Side-chain edits in a helical minibinder for an FHA domain

The target is an FHA domain-containing protein from Myxococcota, of which this sequence may represent a single domain: MGMPSQIPAGPALAAFYAGQRFVVNKDRFIIGRGKQSSDLTIKDPNVSRQHAMVEFLNGQYYMVDMGSTNGVEYNGQRIARKAIVEGDLFRICDHEVRFSYR

Its binding site combines a strand surface, including Met53, Glu55, Val64 and Arg81, with loops bearing Arg49, Gln50, Gly67 and Arg78. A 91-residue minibinder meets this site with two helices, starting from this sequence: QRRRREEEEEARRRQQRFQERRFRRIYRRARRLAAYLNRYGGGLSQAEKDEILDRYYTHAYRKLRREQREYVRRDRERREREERERRRRQQ

Structure prediction before any mutation:
Amino acid sequence: MGMPSQIPAGPALAAFYAGQRFVVNKDRFIIGRGKQSSDLTIKDPNVSRQHAMVEFLNGQYYMVDMGSTNGVEYNGQRIARKAIVEGDLFRICDHEVRFSYR
Amino acid sequence: QRRRREEEEEARRRQQRFQERRFRRIYRRARRLAAYLNRYGGGLSQAEKDEILDRYYTHAYRKLRREQREYVRRDRERREREERERRRRQQ
Repeated sequence: MGMPSQIPAGPALAAFYAGQRFVVNKDRFIIGRGKQSSDLTIKDPNVSRQHAMVEFLNGQYYMVDMGSTNGVEYNGQRIARKAIVEGDLFRICDHEVRFSYR
Repeated sequence: QRRRREEEEEARRRQQRFQERRFRRIYRRARRLAAYLNRYGGGLSQAEKDEILDRYYTHAYRKLRREQREYVRRDRERREREERERRRRQQ
């Protein structure tokens, strides 16, 4: 009995920050300090105005650093791009952003 | 004191606009690469296509960071030159 490969999660991704849930409803979901330029706003002068992007491409979501000054960390490492899997936790300065397809 | 703070804020905004312009170019090129791989990369798995895109972003990100450092340096040098000119005109 061969079961199908793992099916990628659909477009229903949510980000969790500071006790709030943000639906990722765009191909380019912006995380940053800029209230007018961000879909998820982090009020911290050390966070870039447009800091990171959640990109939807080929059925998969990715966390992408937009060339930010202080970077995006995953498991203590600075990353440029990472496919988002269930429960992933990213750090932007002193702030944590967690993702869930559920 | 106030003028210096305002000039530093303006410099930060210019640097931010530079970063935004460069990232838009990176993103546009990444989307074209992804489309190319989907259309012409028939011998590649999705994992292989994703790895190519990850390498592109990693390379582009490193280049962007170098360009940001150079931009900040040149902007500071320009501002220092302008400040020297202002002081001469006031004497």

All structures and binding effects described here are computed, not measured. Each mutant is made from, and compared with, the best design so far, called the template. Edited positions always belong to the binder.

Against the template, asparagine in place of Asp50 is predicted to leave binding about the same. This second-helix residue keeps its hydrogen bond and packing with the target's Tyr62 but gives up a salt bridge to Arg81, which therefore seems dispensable. The template stays as it is.

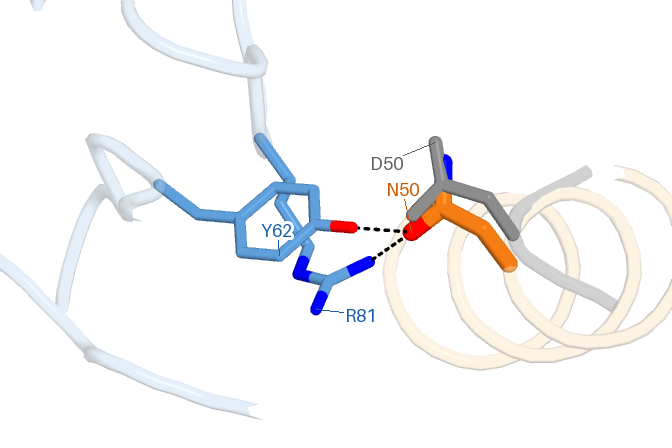
Asparagine in place of Asp50 near target Tyr62 and Arg81, with the old side chain gray, the new one orange and target residues blue. The close-ups each come from a single predicted structure, whose polar contacts are dashed; a bond that most other predictions lack is treated as absent in the text.

In terms of predicted binding, phenylalanine in place of Tyr57 with glutamate in place of Tyr61 is a large step backward. These second-helix tyrosines lie against the target, Tyr57 on Val64 and Arg81, and Tyr61 on Asp65, Gly67 and Ala80. They also hydrogen-bond to it, the former at Glu55 and the latter at Asp65 and Arg78. The mutant, lacking one hydroxyl and the other ring, cannot be placed reliably, and neither edit can be blamed alone.

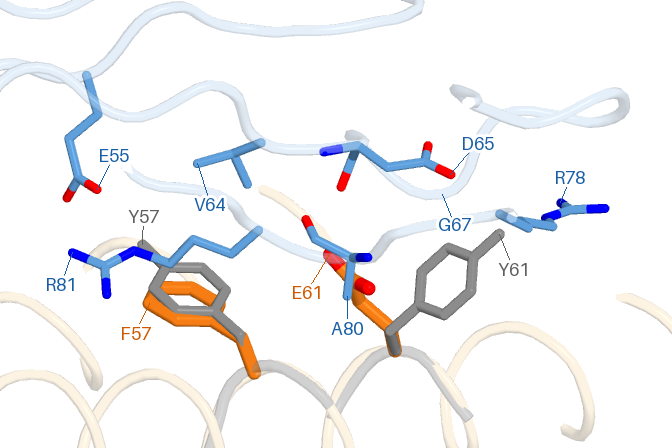
Phenylalanine 57 and glutamate 61, laid onto the template's pose, near target Glu55, Val64, Asp65 and Arg81.

Leucine in place of Phe23 modifies the first helix, and predicted affinity falls sharply. The phenyl ring rests on a hydrophobic patch formed by the target's Met53, Val64 and Met66. Leucine yields no dependable binding pose, probably because it is too small, or wrongly shaped, to cover that patch.

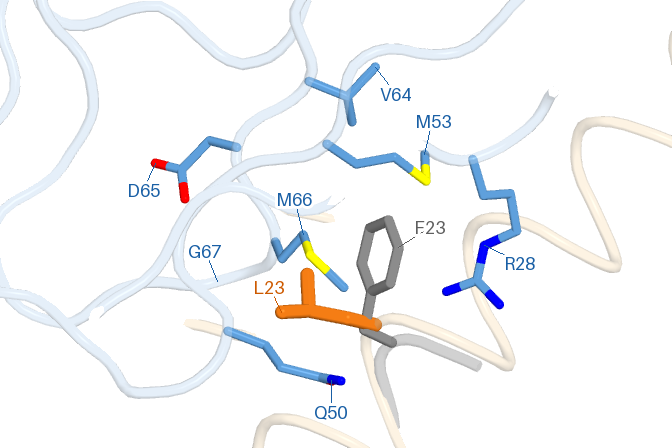
Leucine in place of Phe23, laid onto the template's pose, near target Met53, Val64 and Met66.

When asparagine is introduced in place of Arg17, modelled binding improves. The first-helix arginine has no lasting contact with the target, whereas asparagine hydrogen-bonds to its Arg49. Exchanging a positive charge for a hydrogen-bond acceptor plausibly suits this basic loop. The mutant becomes the template.

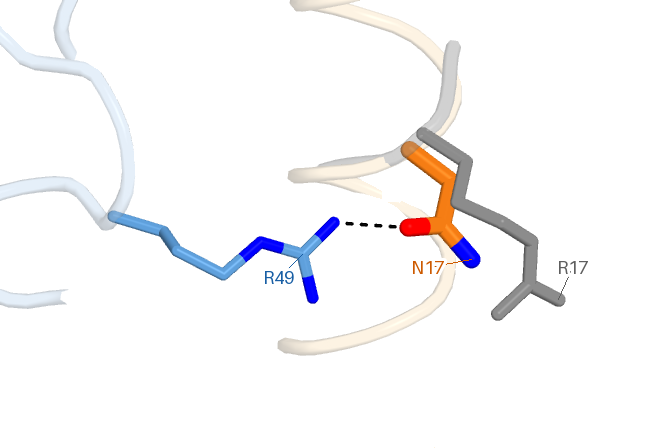
Asparagine in place of Arg17 near target Arg49.

With lysine in place of Glu20 and tyrosine in place of Arg65, the target is predicted to be engaged far worse. Glu20, in the first helix, forms a salt bridge with the target's Arg49 and touches Gln50, while lysine holds neither. The binder's Gln16 and Asn17 also lose Arg49, and its Gln19 shifts toward Ser68 and Thr69. Tyr65, in the second helix, gains hydrogen bonds to the target's Asp65 and Arg78, so charge reversal is the likelier cause, although it is not isolated.

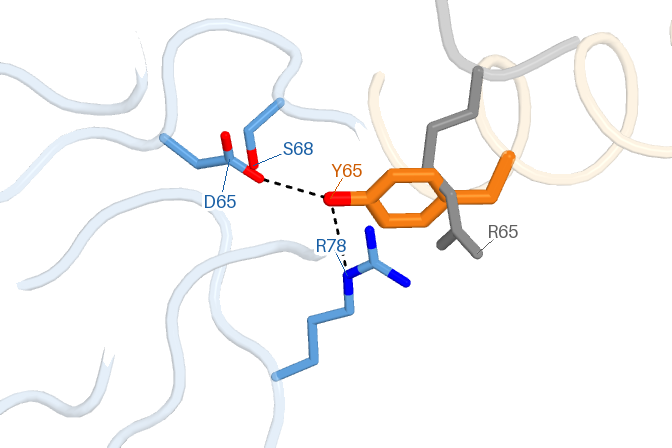
Tyrosine in place of Arg65 near target Asp65 and Arg78.

Here arginine in place of Tyr27 and tyrosine in place of Asn38 are examined together. Computed binding is greatly diminished, and no convincing complex emerges. Along the first helix, Tyr27 lies on the target's Arg28, Met53 and Glu55, and Asn38 hydrogen-bonds to Asn58. Trading a ring for a positive charge beside target Arg28 could be costly, but so could the added bulk at 38.

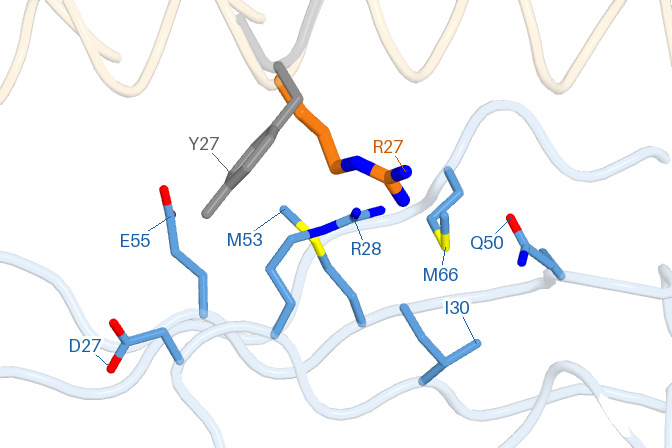
Arginine in place of Tyr27, laid onto the template's pose, near target Arg28, Met53 and Glu55.

Proline in place of Thr58 is predicted to make a much poorer binder, whose position on the target is uncertain. Threonine only grazes the target's Ala80, so lost contact explains little. Proline lacks the backbone hydrogen that a helix needs, and probably distorts the second helix right beside the binder's Tyr57.

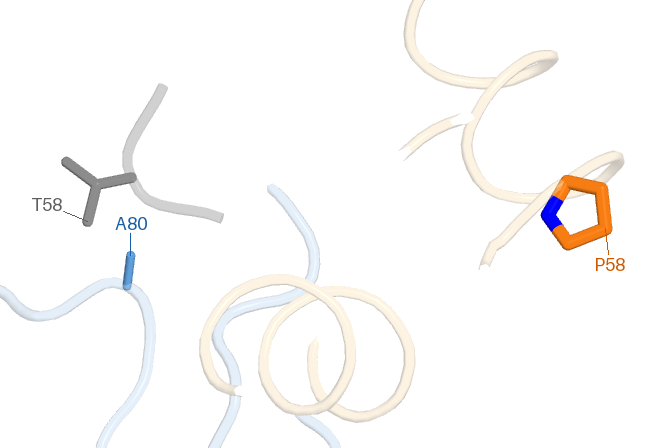
Proline in place of Thr58, laid onto the template's pose, near target Ala80.

For modelled binding, histidine in place of Glu20 with tryptophan in place of Thr58 is a step backward. Histidine touches and hydrogen-bonds to the target's Gln50, but the salt bridge to Arg49 disappears, as does the packing of the binder's Gln16 there. Tryptophan, despite its size, merely brushes target Ala80. Suspicion again falls on the missing glutamate, though again it is not changed alone.

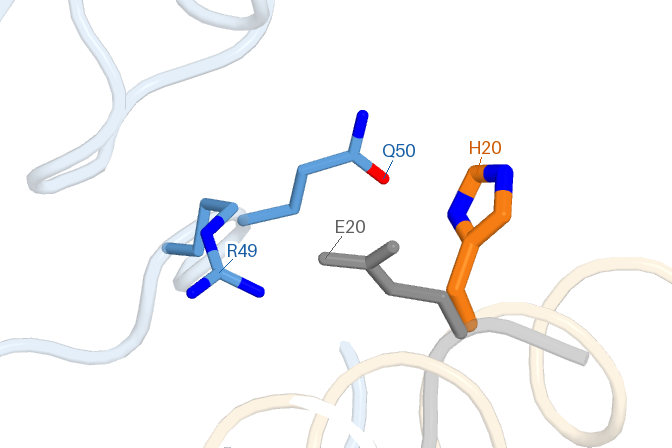
Histidine in place of Glu20 near target Arg49 and Gln50.

Through glutamine in place of Arg65, the binder's expected affinity rises. The arginine sits close to the target's Arg78, one positive charge against another. Glutamine makes only a faint contact there, so relief of repulsion is the probable benefit. This edit joins the template.

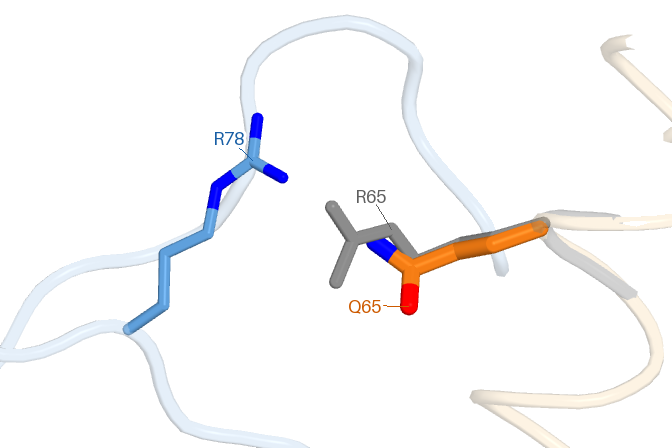
Glutamine in place of Arg65 near target Arg78.

When histidine takes the place of Tyr27, predicted binding declines. The smaller ring still lies on the target's Arg28, Met53 and Glu55, and adds a hydrogen bond to Glu55. However, the binder's Tyr57 loses its own bond to Glu55, and its Arg31 loses one to the backbone of Phe56. Histidine appears to fill the site at its neighbours' expense.

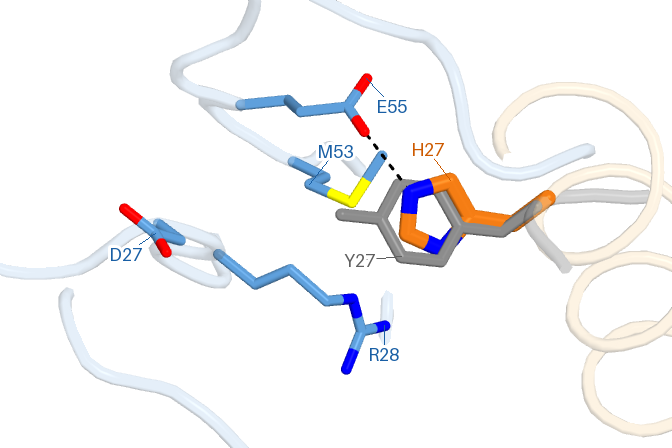
Histidine in place of Tyr27 near target Arg28, Met53 and Glu55.

With asparagine in place of Asp50 and isoleucine in place of Leu53, the target is modelled as being engaged about as well as before. Of its contacts, position 50 keeps only the hydrogen bond to target Tyr62. Isoleucine, in the second helix, settles against the target's Leu57, which leucine scarcely reaches. The binder's Arg31 gains a salt bridge to Asp27, and its Tyr57 gains packing on Glu55. Gains and losses may cancel, and neither edit is kept.

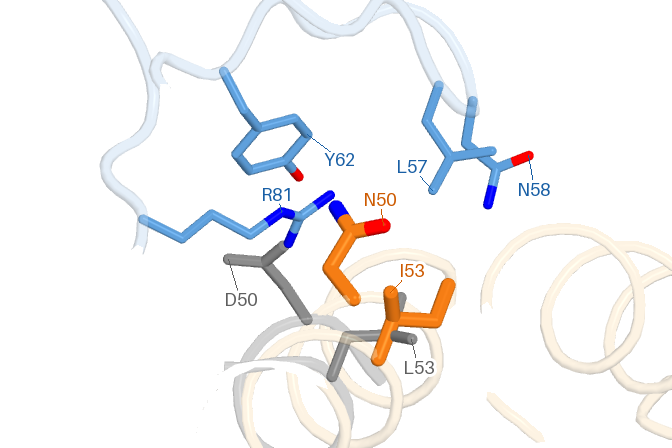
Asparagine 50 and isoleucine 53 near target Leu57, Tyr62 and Arg81.

Here lysine is examined in place of Tyr27. Predicted binding is severely diminished, with no trustworthy pose. A flexible, positive chain offers no flat face to the target's Met53 and may repel its Arg28. Together with the milder loss from histidine, this suggests a need for a large aromatic ring.

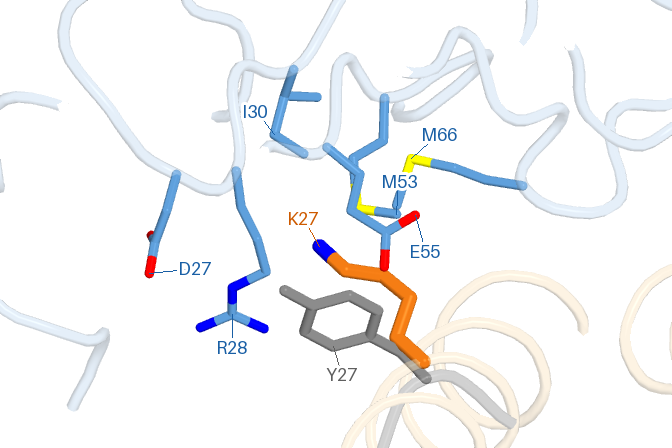
Lysine in place of Tyr27, laid onto the template's pose, near target Arg28, Met53 and Glu55.

Against the template, arginine in place of Leu64 is expected to leave a far poorer binder. This second-helix residue still touches the target's Gly67 and now hydrogen-bonds to its backbone. Yet the binder's Arg31, Tyr57 and Tyr61 lose their hydrogen bonds to Phe56, Glu55 and Asp65, respectively. The long, charged side chain may unsettle the wider interface.

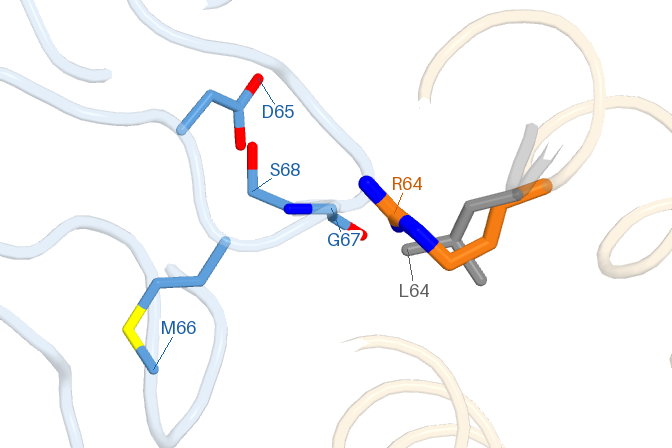
Arginine in place of Leu64 near target Asp65 and Gly67.

In terms of computed binding, valine in place of Leu53 with glutamine in place of Asp54 is an improvement. Valine, like leucine, only skims the target's Leu57 and Arg81. Next to it, glutamine exchanges aspartate's salt bridge with Arg81 for packing and hydrogen bonds to that residue's side chain and backbone. The binder's Arg31 pairs with target Asp27 and its Tyr57 leans on Glu55, while its Asp50 loses the bond to Tyr62. Both edits enter the template, their separate contributions unresolved by this mutant.

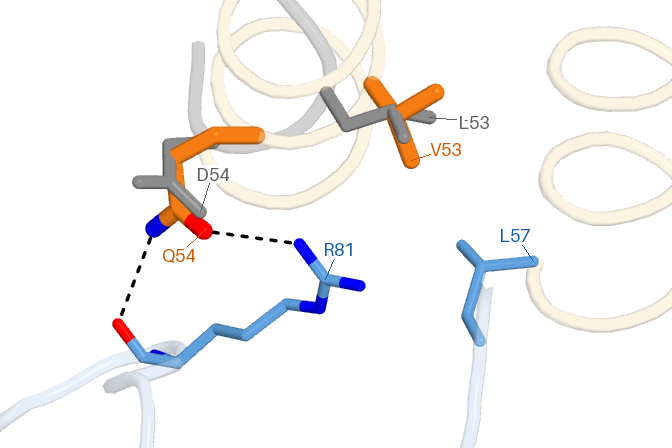
Valine 53 and glutamine 54 near target Leu57 and Arg81.

The binder is modified with arginine in place of Gln54, and its predicted affinity falls. Glutamine's hydrogen bonds and packing with the target's Arg81 dwindle to a glancing contact, as would be expected if the like charges repel.

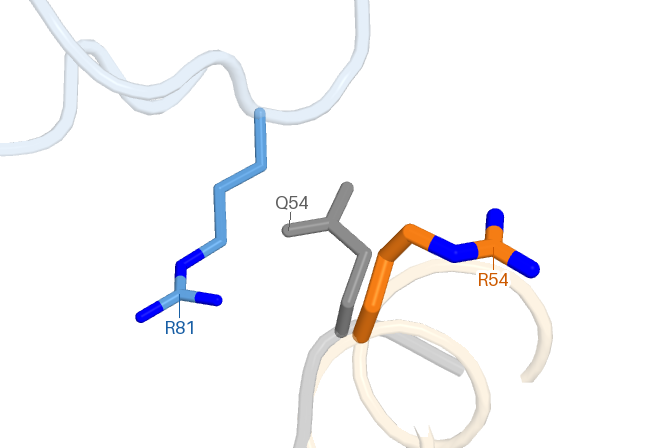
Arginine in place of Gln54 near target Arg81.

When glutamine replaces Tyr57, modelled binding declines steeply and no reliable arrangement is found. Tyrosine spans the target's Glu55, Val64 and Arg81 while hydrogen-bonding to Glu55. Glutamine can also form hydrogen bonds, but presumably lacks the necessary reach and broad surface.

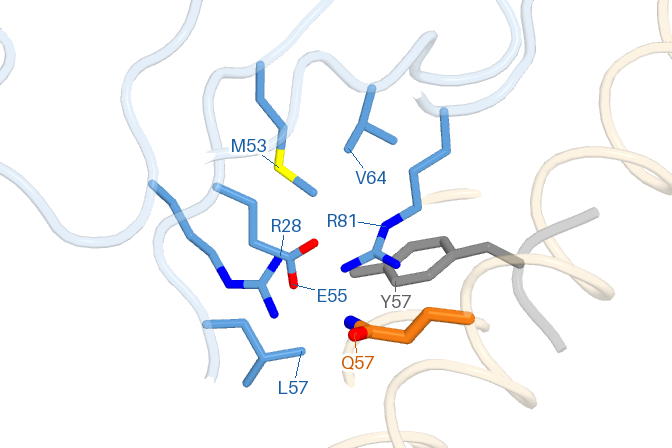
Glutamine in place of Tyr57 near target Glu55, Val64 and Arg81.

With asparagine in place of Gln19 and aspartate in place of Gln46, predicted engagement of the target is worse. From the first helix, Gln19 hydrogen-bonds to the target backbone at Gln50 and Met66, whereas the shorter asparagine bonds only at Gly67. The binder's Arg12 and Gln16 also lose contact with Pro45 and Arg49, respectively. In the second helix, aspartate gives up glutamine's packing on target Asn58. Either edit could contribute.

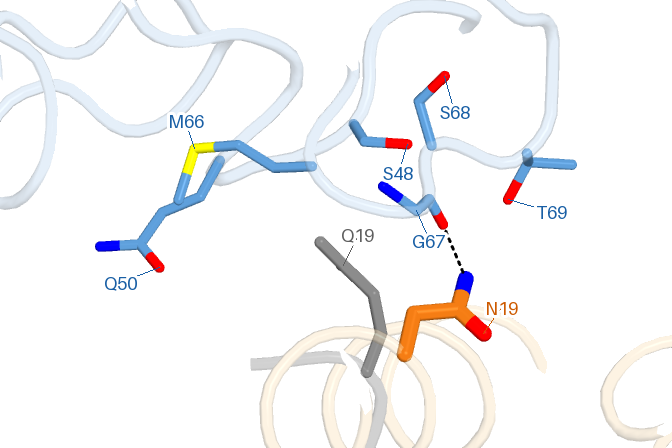
Asparagine in place of Gln19 near target Gln50, Met66 and Gly67.

Here aspartate is restored in place of Gln54. Computed binding is essentially unaffected, and the template keeps glutamine. The returning salt bridge to target Arg81 seems to serve as well as glutamine's contacts. This hints that the earlier paired gain owes something to the binder's Val53, although its slight contacts do not explain why.

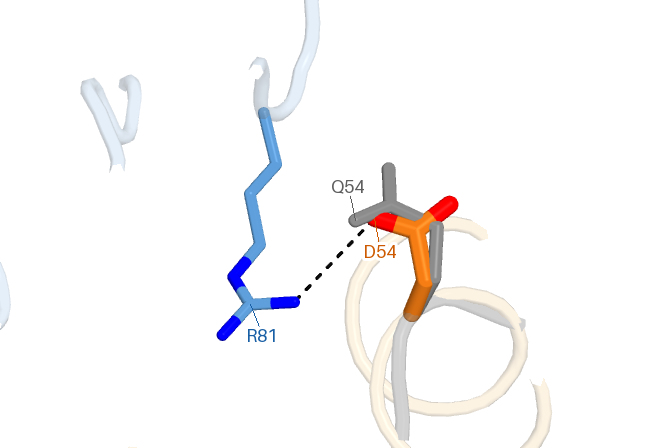
Aspartate in place of Gln54 near target Arg81.

Aspartates in place of Gln16 and Gln46 are predicted to leave binding roughly unchanged, and are not adopted. In the first helix, Asp16 turns a hydrogen bond with the target's Arg33 into a salt bridge and still touches Arg49, while the binder's Gln15 gains a bond to Thr69. Asp46 again loses target Asn58. Unless Asp16 masks that cost, shortening Gln19 is the likelier source of the earlier decline.

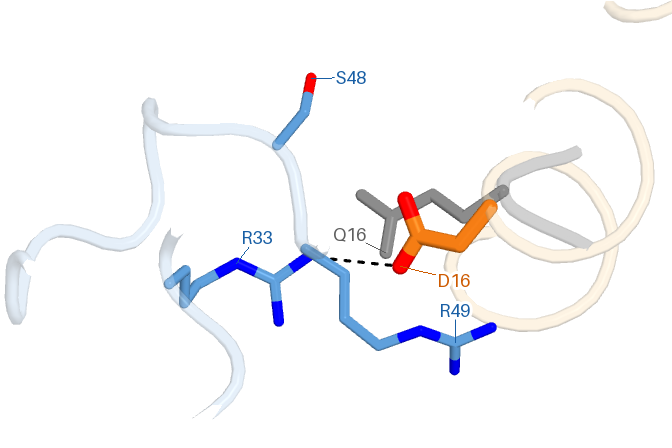
Aspartate in place of Gln16 near target Arg33 and Arg49.

The best design carries Asn17, Val53, Gln54 and Gln65, and is predicted to bind far better than the starting design, with a confidently modelled interface. Its sequence is: QRRRREEEEEARRRQQNFQERRFRRIYRRARRLAAYLNRYGGGLSQAEKDEIVQRYYTHAYRKLQREQREYVRRDRERREREERERRRRQQ

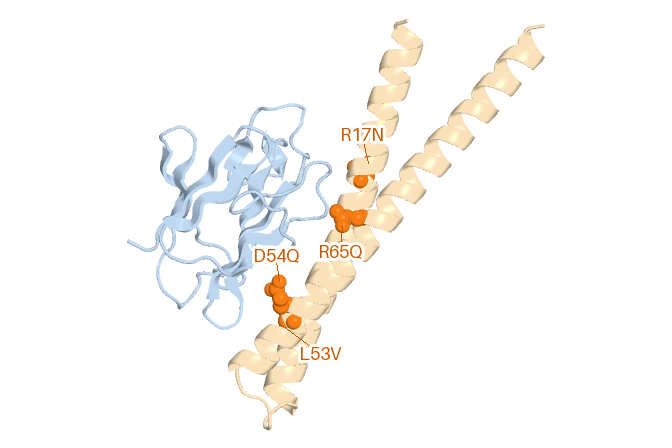
The final complex, with the target pale blue, the binder pale orange and side chains that differ from the start as orange spheres.

For this target, the predictions favor an aromatic core in the binder: Phe23 on the target's Met53, Val64 and Met66, Tyr27 against its Arg28 and Met53, and Tyr57 across its Glu55, Val64 and Arg81. They support keeping Leu64 against target Gly67 and, on the weaker evidence of paired edits, Tyr61 beside it and Gln19 long enough to reach the loop backbones.

Around that core, they favor neutral polar or acidic partners for the target's arginines: Asn17 and probably Glu20 for Arg49, glutamine or aspartate at 54 for Arg81, and Gln65 near Arg78. Binder positions 16, 46 and 50 appear more tolerant, and valine is tentatively preferred at 53. The predictions disfavor positive charge facing those arginines, smaller or flexible replacements for the core rings, proline within the second helix, and new hydrogen bonds won at the cost of established contacts.